# Reading a Helical Binder Against a Bacterial Methyltransferase

The starting design is a 77-residue minibinder that lays helices 2, 3 and 4 against its target, a bacterial SAM-dependent methyltransferase; the sequence used may be one domain of it. Enzymes of this family transfer methyl groups from S-adenosylmethionine to other molecules.

Target sequence: MMATQFSLGGLLRRAGLSSEPEGSRHAPADARIARALAEFRNHGHRAVRMLDLDCADGSRLLGAAETARALGFVAIEGRGVSLWTAGIRHARRQAEIDAHPSTSLAFEIAEPIAALASEHDGAADLIFLSEPMPYPCSPLGAALARLGGRVLANG

Starting binder sequence: MKAIEILELLLERKKIFGEYFIKALEEIFEEIEEKGFKELDMEKLTFLLWFVDRYIEDPEEKEEIIDEIIKKKEEKA

The two are predicted to dock like this:
Amino acid sequence: MMATQFSLGGLLRRAGLSSEPEGSRHAPADARIARALAEFRNHGHRAVRMLDLDCADGSRLLGAAETARALGFVAIEGRGVSLWTAGIRHARRQAEIDAHPSTSLAFEIAEPIAALASEHDGAADLIFLSEPMPYPCSPLGAALARLGGRVLANG
Amino acid sequence: MKAIEILELLLERKKIFGEYFIKALEEIFEEIEEKGFKELDMEKLTFLLWFVDRYIEDPEEKEEIIDEIIKKKEEKA
């Protein structure tokens, strides 16, 4: 018995129908993020931890959290970092407005390497990166490998 | 299911936990013992649920524990 919310096709169709109202606003969901979250749900996971290493004003992580809620996650944790102080203030305000019992978002002014150094091994499921996947031997690449999460690179 | 039983289940599922995870779990359950599930800080609640989701291998057991934690958080006075 599965009155299932695991139908990937149905969830994507609903997201597509609601994601671009005609003419007045534009905020397309990152299809890769939605697909990754749906895959976690398909494997039976109801909780997710996300790290956005270049979160800017928070819109990507906030949108990912909204998508995760729509997919039925009951525990959503996210951490966004950026050096853009005004962006972080905006992200924090928006997170307070969008507060939800299933969701805990934190936004910090930090460099990506420092953010990764403060995370424990295996502590992230999804990692968002606004640049191409770094070489594994680079400092950033080694830090990403230690966390073990799925990296969604090159925007 | 009581809070201590959830902690014991998590500790019995010994994977290599870093000291951070063990300390975090201990702090969470101390807070639950003091204030109950309803007053548990949201960050700690989401971490606990994530930990259960990742470290309880039996799907039926995992579902029951997650649902119980959520139910206890949502109980009204």
């Amino acid at each position: 018995m599965m009155a299932t919310q695991f139908s990937l096709g149905g969830l994507l169709r609903r997201a597509g129908l609601s994601s671009e109202p005609e003419g007045s606003r534009h905020a397309p969901a990152d299809a890769r993020i939605a697909r990754a979250l749906a895959e976690f749900r398909n494997h039976g996971h109801r909780a997710v931890r996300m790290l956005d290493l270049d979160c800017a004003d928070g819109s990507r992580l906030l949108g990912a959290a909204e998508t995760a809620r729509a997919l039925g996650f009951v525990a959503i944790e996210g951490r966004g970092v950026s050096l853009w102080t005004a962006g972080i203030r905006h992200a924090r305000r928006q997170a307070e407005i969008d507060a939800h019992p299933s969701t805990s978002l934190a936004f910090e002014i930090a460099e990506p390497i420092a953010a990764l150094a403060s995370e424990h091994d295996g502590a992230a499921d999804l990692i968002f990166l606004s640049e191409p996947m770094p070489y594994p031997c680079s400092p950033l690449g080694a830090a990403l490998a230690r966390l073990g999460g799925r990296v969604l690179a090159n925007g | 299911m009581k809070a201590i039983e959830i902690l014991e289940l998590l500790l019995e599922r010994k994977k290599i936990f870093g000291e951070y995870f063990i300390k975090a779990l201990e702090e969470i359950f101390e807070e639950i013992e003091e204030k109950g599930f309803k007053e548990l800080d949201m960050e700690k609640l989401t971490f606990l649920l994530w930990f259960v989701d990742r470290y309880i291998e039996d799907p039926e057991e995992k579902e029951e524990i997650i649902d119980e934690i959520i139910k206890k958080k949502e109980e009204k006075a």

Binder helix 3 supplies most of the contacts. Its W50 lies over target A47, V48, R49 and A123 and hydrogen-bonds to D125. Beside it, binder D53 and R54 both hydrogen-bond to target H45, and R54 also forms a salt bridge with D125. Further along the helix, binder M42 meets target P101, T46 touches A75 and S104, L49 rests on A75, and E43 sits near E77, another acid.

On the flanks, binder Y20 in helix 2 covers target H120. In helix 4, binder E63 and D67 pair with target R46, while I70 meets V74.

Every structure and every binding effect here comes from computation; none was measured at the bench. Each mutant is compared with the incumbent, the best design so far, and replaces it only if predicted to bind better.

## E63→M + I70→V

Do E63→M + I70→V, both in binder helix 4, favour or disfavour binding to the target?

Result: The pair is predicted to disfavour binding strongly, and the starting design remains the incumbent. Before the change, binder E63 forms a salt bridge with target R46, and I70 rests on V74. The mutant has no reliably modelled placement, so its new contacts cannot be read. Methionine carries no charge to pair with arginine, which may be part of the cost; I70→V is a smaller change, but the two are not separated.

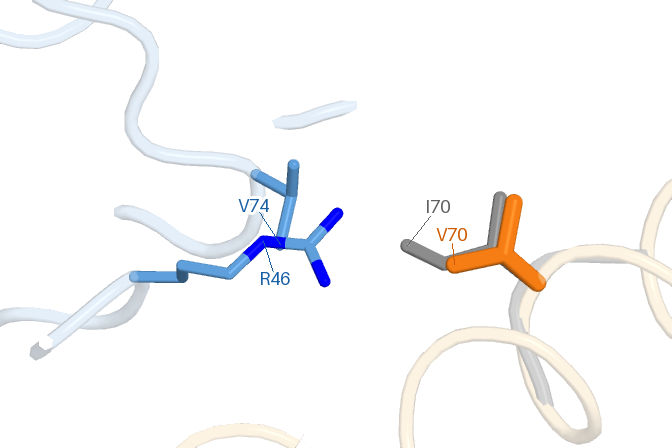
Binder I70→V laid onto the earlier design's pose, near target R46 and V74, with the old side chain gray, the new one orange and the target's residues blue. The close-ups each come from a single predicted structure, whose polar contacts are dashed; the discussion ignores those that don't recur across predictions.

## Y20→E + T46→K

Consider Y20→E in binder helix 2 with T46→K in helix 3. Do they raise, lower or preserve binding?

Result: They are predicted to lower it, so the incumbent stays. Binder E20 still touches target H120, as tyrosine did. K46 reaches much further than threonine, touching target A75, E77 and S102 through S104, with hydrogen bonds to S104 and the backbone of P101. Yet binder E63 loses its salt bridge with target R46. That lost charge pair may outweigh the new contacts, though neither mutation can be blamed alone.

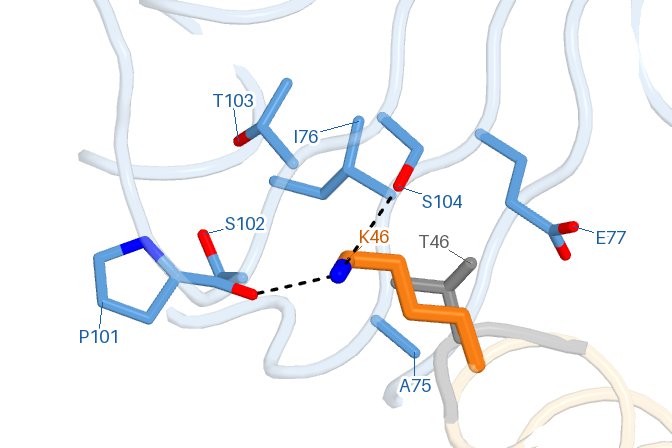
Binder T46→K, with target A75, E77, P101 and S102 through S104.

## Y20→H

With respect to the target, does the Y20→H mutant bind more tightly than the incumbent?

Result: No; binding is predicted to be weaker, and the incumbent is kept. Tyrosine at binder position 20 lies against target H120. Histidine stays against that residue and even adds a hydrogen bond to it. The contacts therefore do not explain the loss, a reminder that gaining a hydrogen bond does not guarantee a better design.

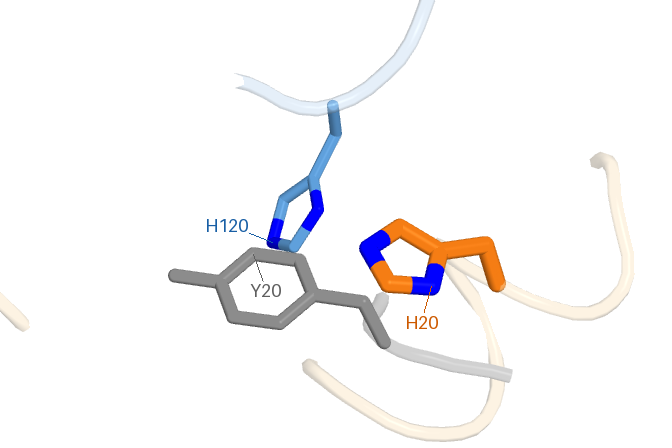
Binder Y20→H, facing target H120.

## Y20→E + L49→M

Do Y20→E + L49→M favour or disfavour binding to the target?

Result: Neither; predicted binding is about the same, and the incumbent is not replaced. Binder E20 keeps its contact with target H120, and M49, in the middle of helix 3, keeps leucine's contact with A75. Leucine and methionine are both nonpolar and similar in size, which probably explains why this patch accepts the exchange.

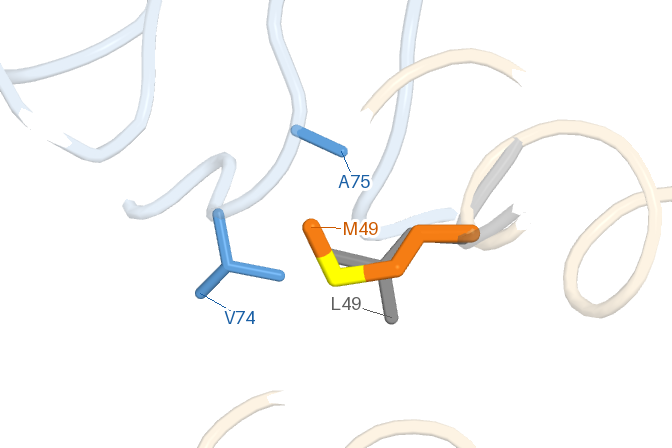
Binder L49→M, beside target V74 and A75.

## L45→Y

Consider L45→Y in binder helix 3. Does it raise, lower or preserve binding?

Result: It is predicted to raise it, and this mutant becomes the new incumbent. Leucine at binder position 45 has no steady contact with the target. Tyrosine, longer and aromatic, just grazes target P101. That slight contact may contribute, since aromatic rings often sit well against proline, but it is thin evidence for the whole gain.

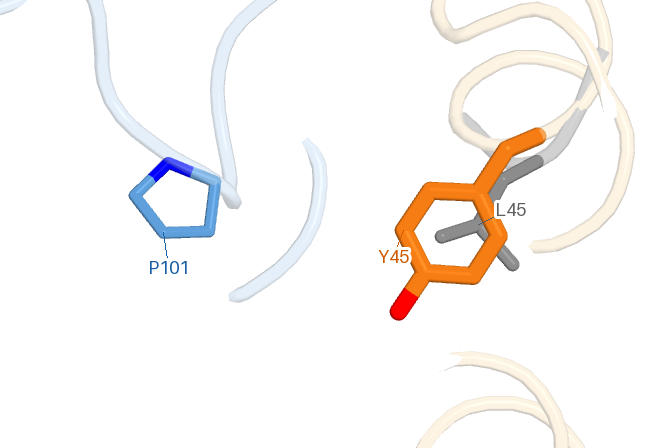
Binder L45→Y, near target P101.

## T46→K + W50→F

Does the T46→K + W50→F mutant, changed twice in binder helix 3, bind more tightly than the incumbent?

Result: No; binding is predicted to be far weaker, and the incumbent stands. K46 again gains contacts with target S102 through S104. F50 still covers target A47, V48 and R49 but loses A123 and the hydrogen bond to D125. The whole pose shifts, and binder R54 lets go of H45. Phenylalanine is smaller than tryptophan and has no hydrogen-bonding group, a likely part of the cost, though K46 arrives with it.

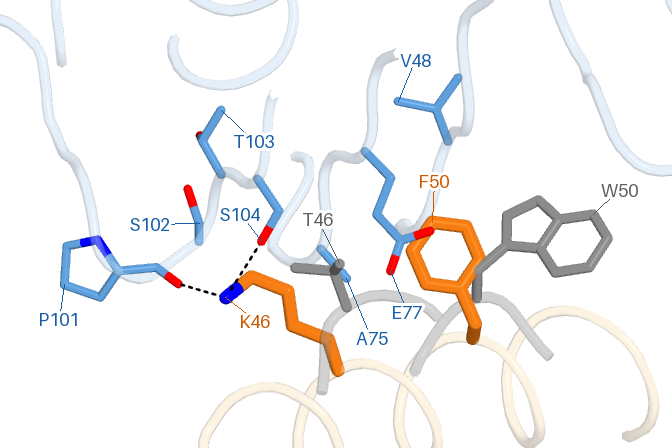
Binder T46→K and W50→F, with target V48, A75, E77 and P101 through S104.

## D53→I + R54→H

Do D53→I + R54→H, neighbours in binder helix 3, favour or disfavour binding?

Result: They are predicted to disfavour it strongly, so the incumbent remains. Binder D53 hydrogen-bonds to target H45 and the backbone of R46. R54 hydrogen-bonds to H45 and the backbone of A47, and forms a salt bridge with D125. With both replaced, the model finds no dependable pose. Isoleucine's side chain cannot hydrogen-bond at all, so some of this polar network is presumably lost.

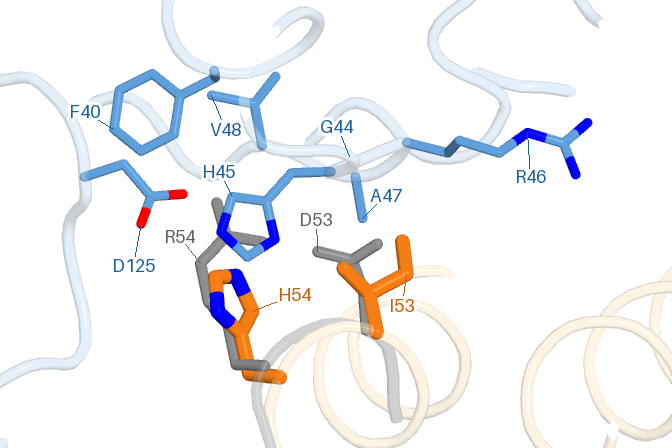
Binder D53→I and R54→H laid onto the earlier design's pose, among target F40, H45, R46, A47 and D125.

## Y45→I

Consider Y45→I, at the binder position where tyrosine replaced leucine. Does it raise, lower or preserve binding?

Result: It is predicted to lower it, and tyrosine stays in the incumbent. Isoleucine loses the light touch on target P101, while neighbouring binder T46 gains contact with A75. Like the original leucine, isoleucine is nonpolar but has no aromatic ring, so the ring itself may be what helps here.

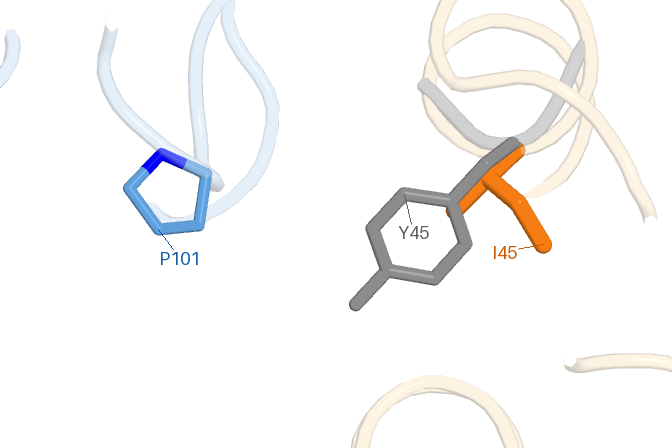
Binder Y45→I, near target P101.

## E43→S + W50→Y

Does the E43→S + W50→Y mutant bind more tightly than the incumbent?

Result: No; binding is predicted to be far weaker, and the incumbent holds. S43 removes an acid from beside target E77 and makes only faint contact there. Y50 keeps the hydrogen bond to target D125 and its contacts with A47, V48 and R49, but loses A123, as phenylalanine did. Tyrosine's smaller ring is a plausible reason for the drop, although S43 may share the blame.

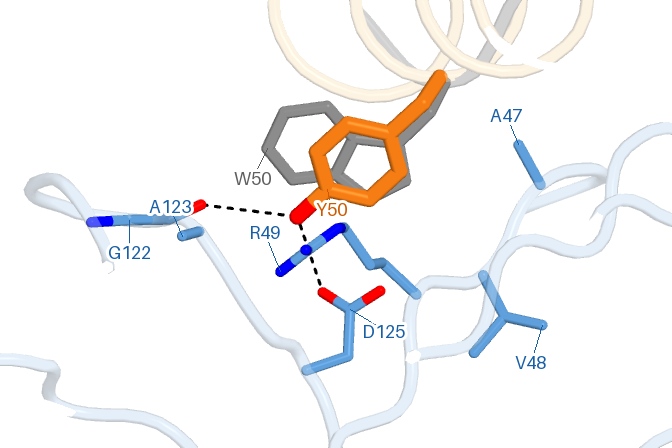
Binder W50→Y, with target A47, V48, R49, A123 and D125.

## D53→E + I66→A

Do D53→E in helix 3 and I66→A in helix 4 of the binder favour or disfavour binding?

Result: Together they are predicted to disfavour it strongly, and the incumbent is unchanged. Binder D53 bonds to target H45 and the backbone of R46, while I66 only brushes V74. The mutant's pose is too uncertain to show new contacts. Glutamate keeps the negative charge but is longer, so the pocket may be sensitive to length; the loss of bulk at position 66 could also matter.

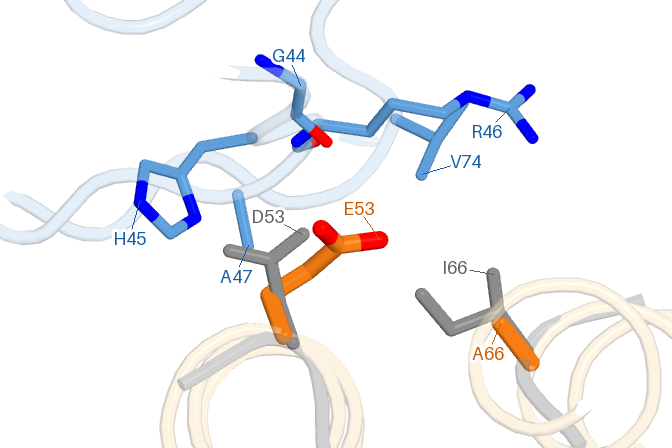
Binder D53→E and I66→A laid onto the earlier design's pose, near target H45, R46, A47 and V74.

## G18→P + T46→I

Consider G18→P, in a binder loop, with T46→I in helix 3. Do they raise, lower or preserve binding?

Result: They are predicted to raise it, and the double mutant becomes the new incumbent. Position 18 touches nothing on the target before or after. Position 46 changes greatly: threonine meets only target S104, whereas isoleucine covers A75, I76, E77, S102 and S104. Binder Y20 also gains a hydrogen bond to the backbone of target D121, and K62 gains one to the backbone of G44. Isoleucine's larger nonpolar surface probably helps, but proline's share is unknown.

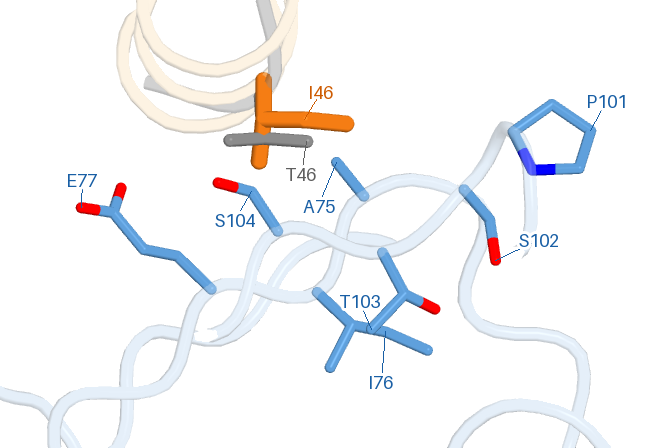
Binder T46→I, with target A75, I76, E77, S102 and S104.

## F47→N + K62→P

Does the F47→N + K62→P mutant bind more tightly than the incumbent?

Result: No; binding is predicted to be far weaker, and the incumbent stays. Binder F47 lightly touches target R49 and E77, and K62 hydrogen-bonds to the backbone of G44. No trustworthy pose emerges for the mutant. Proline has no side-chain group to replace lysine's hydrogen bond, which may account for part of the loss, but asparagine's effect is not separated from it.

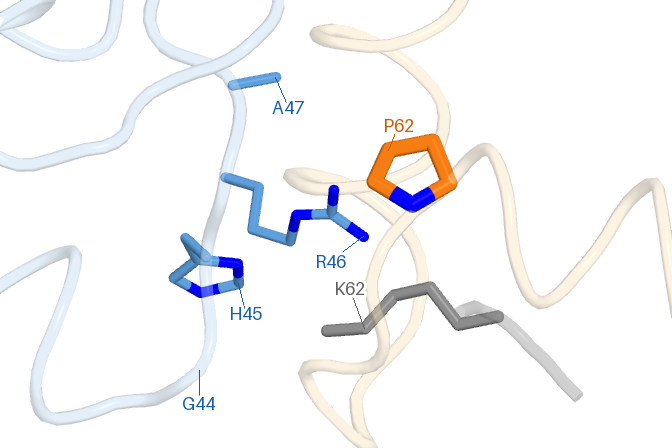
Binder K62→P laid onto the earlier design's pose, near target G44, H45, R46 and A47.

## L49→F + I66→T

Do L49→F in helix 3 and I66→T in helix 4 of the binder favour or disfavour binding?

Result: They are predicted to disfavour it strongly, so the incumbent remains. The local contacts look richer: F49 adds target R46, A47 and V74 to A75, and T66 hydrogen-bonds to R46. Elsewhere, binder Y20 loses its bond to D121, K62 loses its bond to G44, and I46 loses contact with E77. The bulkier phenylalanine may disturb the surrounding fit, though the threonine could contribute.

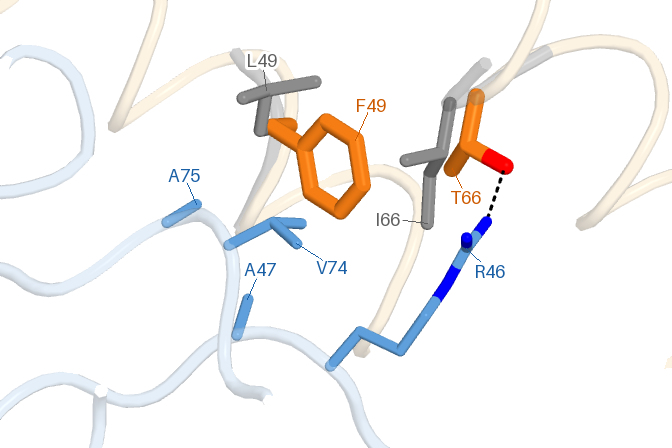
Binder L49→F and I66→T, with target R46, A47, V74 and A75.

## Y20→E

Consider Y20→E alone in the current incumbent. Does it raise, lower or preserve binding?

Result: It is predicted to preserve it, near enough, so the incumbent keeps its tyrosine. Glutamate gives up the hydrogen bond to the backbone of target D121 but stays against H120, where neighbouring binder F21 now joins it. That extra aromatic contact may offset the lost bond.

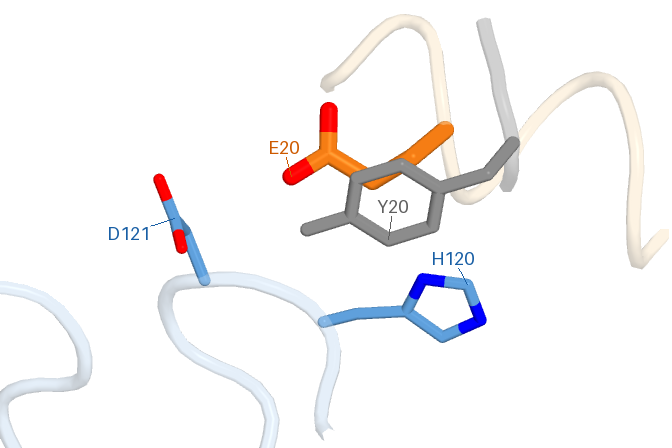
Binder Y20→E, near target H120 and D121.

## R54→W + E63→R

Does the R54→W + E63→R mutant bind more tightly than the incumbent?

Result: No; binding is predicted to be far weaker, and the incumbent is retained. Binder R54 touches target F40 and H45, bonds to H45 and the backbone of A47, and pairs with D125. Binder E63 pairs with target R46. The mutant yields no settled pose. Tryptophan cannot replace arginine's positive charge, and R63 would bring like charge towards R46, so charge is the likeliest problem.

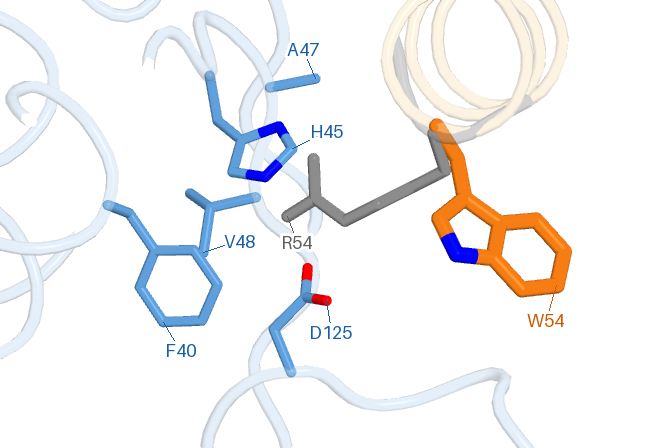
Binder R54→W laid onto the earlier design's pose, near target F40, H45, A47 and D125.

## D53→Q + E63→Q

Do D53→Q + E63→Q, which remove two negative charges from the binder, favour or disfavour binding?

Result: They are predicted to disfavour it strongly, and the incumbent does not change. Binder D53 holds target H45 and the backbone of R46, while E63 forms a salt bridge with R46. The new arrangement cannot be modelled with confidence. Glutamine is polar but uncharged, and longer than aspartate, so it may be a poor substitute at position 53. The pairing leaves each mutation's share open.

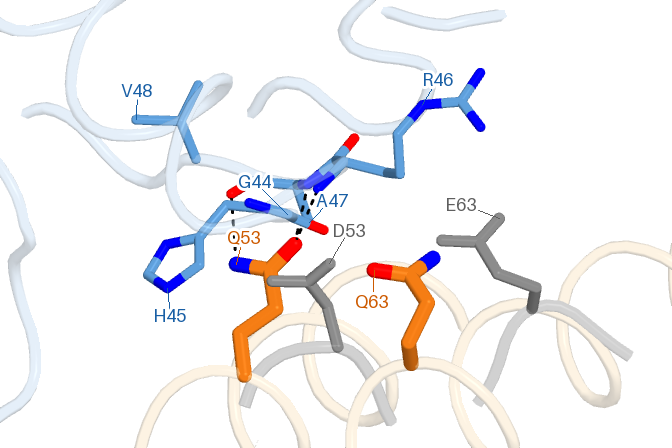
Binder D53→Q and E63→Q, near target H45, R46 and A47.

## M42→F

Consider M42→F in binder helix 3. Does it raise, lower or preserve binding?

Result: It is predicted to preserve it, with no meaningful change, so methionine remains in the incumbent. Phenylalanine keeps the contact with target P101 and adds T103 and S104, while binder E43 is no longer close to E77. Both side chains are large and nonpolar, which may be all this spot requires.

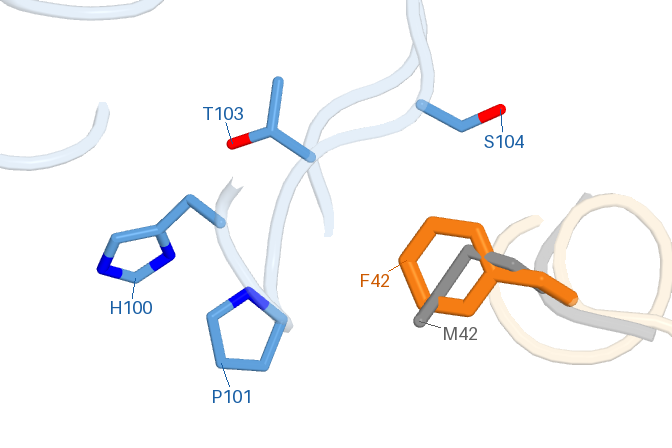
Binder M42→F, near target P101, T103 and S104.

## R54→L + E63→Q

Does the R54→L + E63→Q mutant bind more tightly than the incumbent?

Result: No; binding is predicted to be far weaker, and the incumbent stands. Two salt bridges are at stake: binder R54 with target D125, and E63 with R46. Again the model gives no pose worth interpreting. Leucine has neither the charge nor the hydrogen-bonding groups of arginine, a probable source of much of the loss, although Q63 changes too.

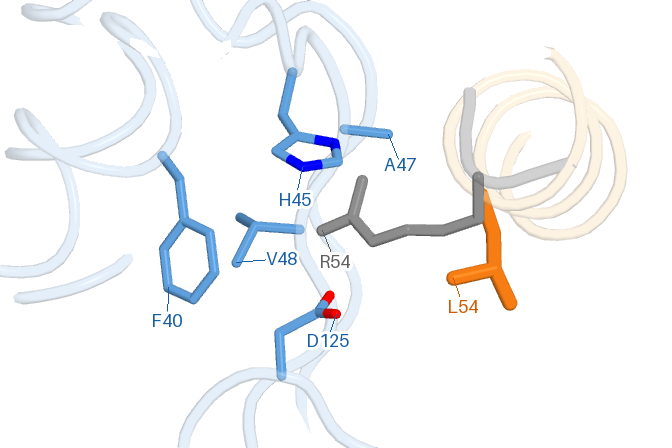
Binder R54→L, near target F40, H45, A47 and D125.

## E43→Q + E63→N

Do E43→Q in helix 3 and E63→N in helix 4 of the binder favour or disfavour binding?

Result: They are predicted to favour it, and the double mutant becomes the incumbent. E43 places its negative charge near target E77; Q43 hydrogen-bonds to E77 and rests against it. At position 63, a salt bridge with target R46 gives way to a hydrogen bond. Relief of the like-charge clash at E77 is a reasonable explanation, but the two mutations are not tested apart.

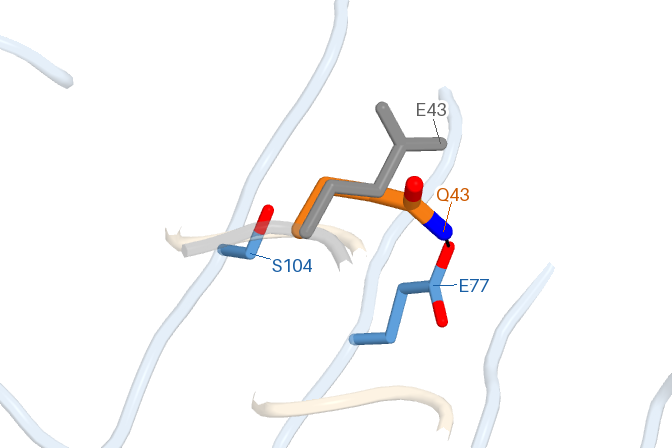
Binder E43→Q, near target E77 and S104.

## The design that remains

That last mutant is the best design overall, predicted to bind far better than the start. It carries G18→P, E43→Q, L45→Y, T46→I and E63→N, and its interface is modelled with confidence.

Final binder sequence: MKAIEILELLLERKKIFPEYFIKALEEIFEEIEEKGFKELDMQKYIFLLWFVDRYIEDPEEKNEIIDEIIKKKEEKA

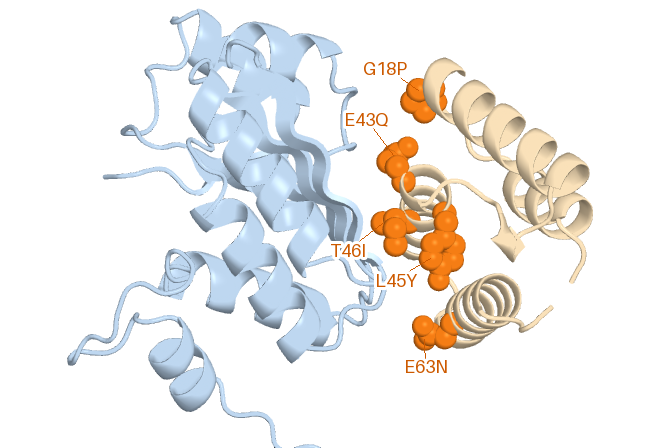
The whole final complex, with the target pale blue, the binder pale orange and the side chains that differ from the start shown as orange spheres.

## What this target wants from a binder

The predictions favour a helix whose centre holds W50, D53 and R54. Tryptophan covers target A47, V48, R49 and A123; both smaller rings lose A123 and fare far worse, even when tyrosine keeps the bond to D125. Aspartate suits H45 and the backbone of R46, and isoleucine, glutamate and glutamine all accompany large losses. Arginine suits H45 and D125, where histidine, tryptophan and leucine do no better. Every one of these mutants carries a second mutation, so the pattern is suggestive rather than proven.

Around that centre, the predictions favour nonpolar surface. Tyrosine at position 45 has the cleanest support, beating both leucine and isoleucine. Isoleucine at 46 spreads over target A75 to E77, while lysine there accompanies losses despite its many contacts. Position 42 accepts methionine or phenylalanine. Position 49 appears to accept leucine or methionine, with phenylalanine a risk.

Charge needs matching to its neighbour. Near target E77, a neutral, polar glutamine looks better than an acid. Near target R46, binder D67 keeps its salt bridge throughout the final design, and asparagine at 63 can serve in the right company; methionine, arginine and glutamine there appear only in mutants that fare far worse. At the edge, by target H120, tyrosine and glutamate look interchangeable, while histidine is best avoided.

The broadest lesson is to judge the whole interface: several mutants gain contacts at the mutated position and are still predicted to bind less well.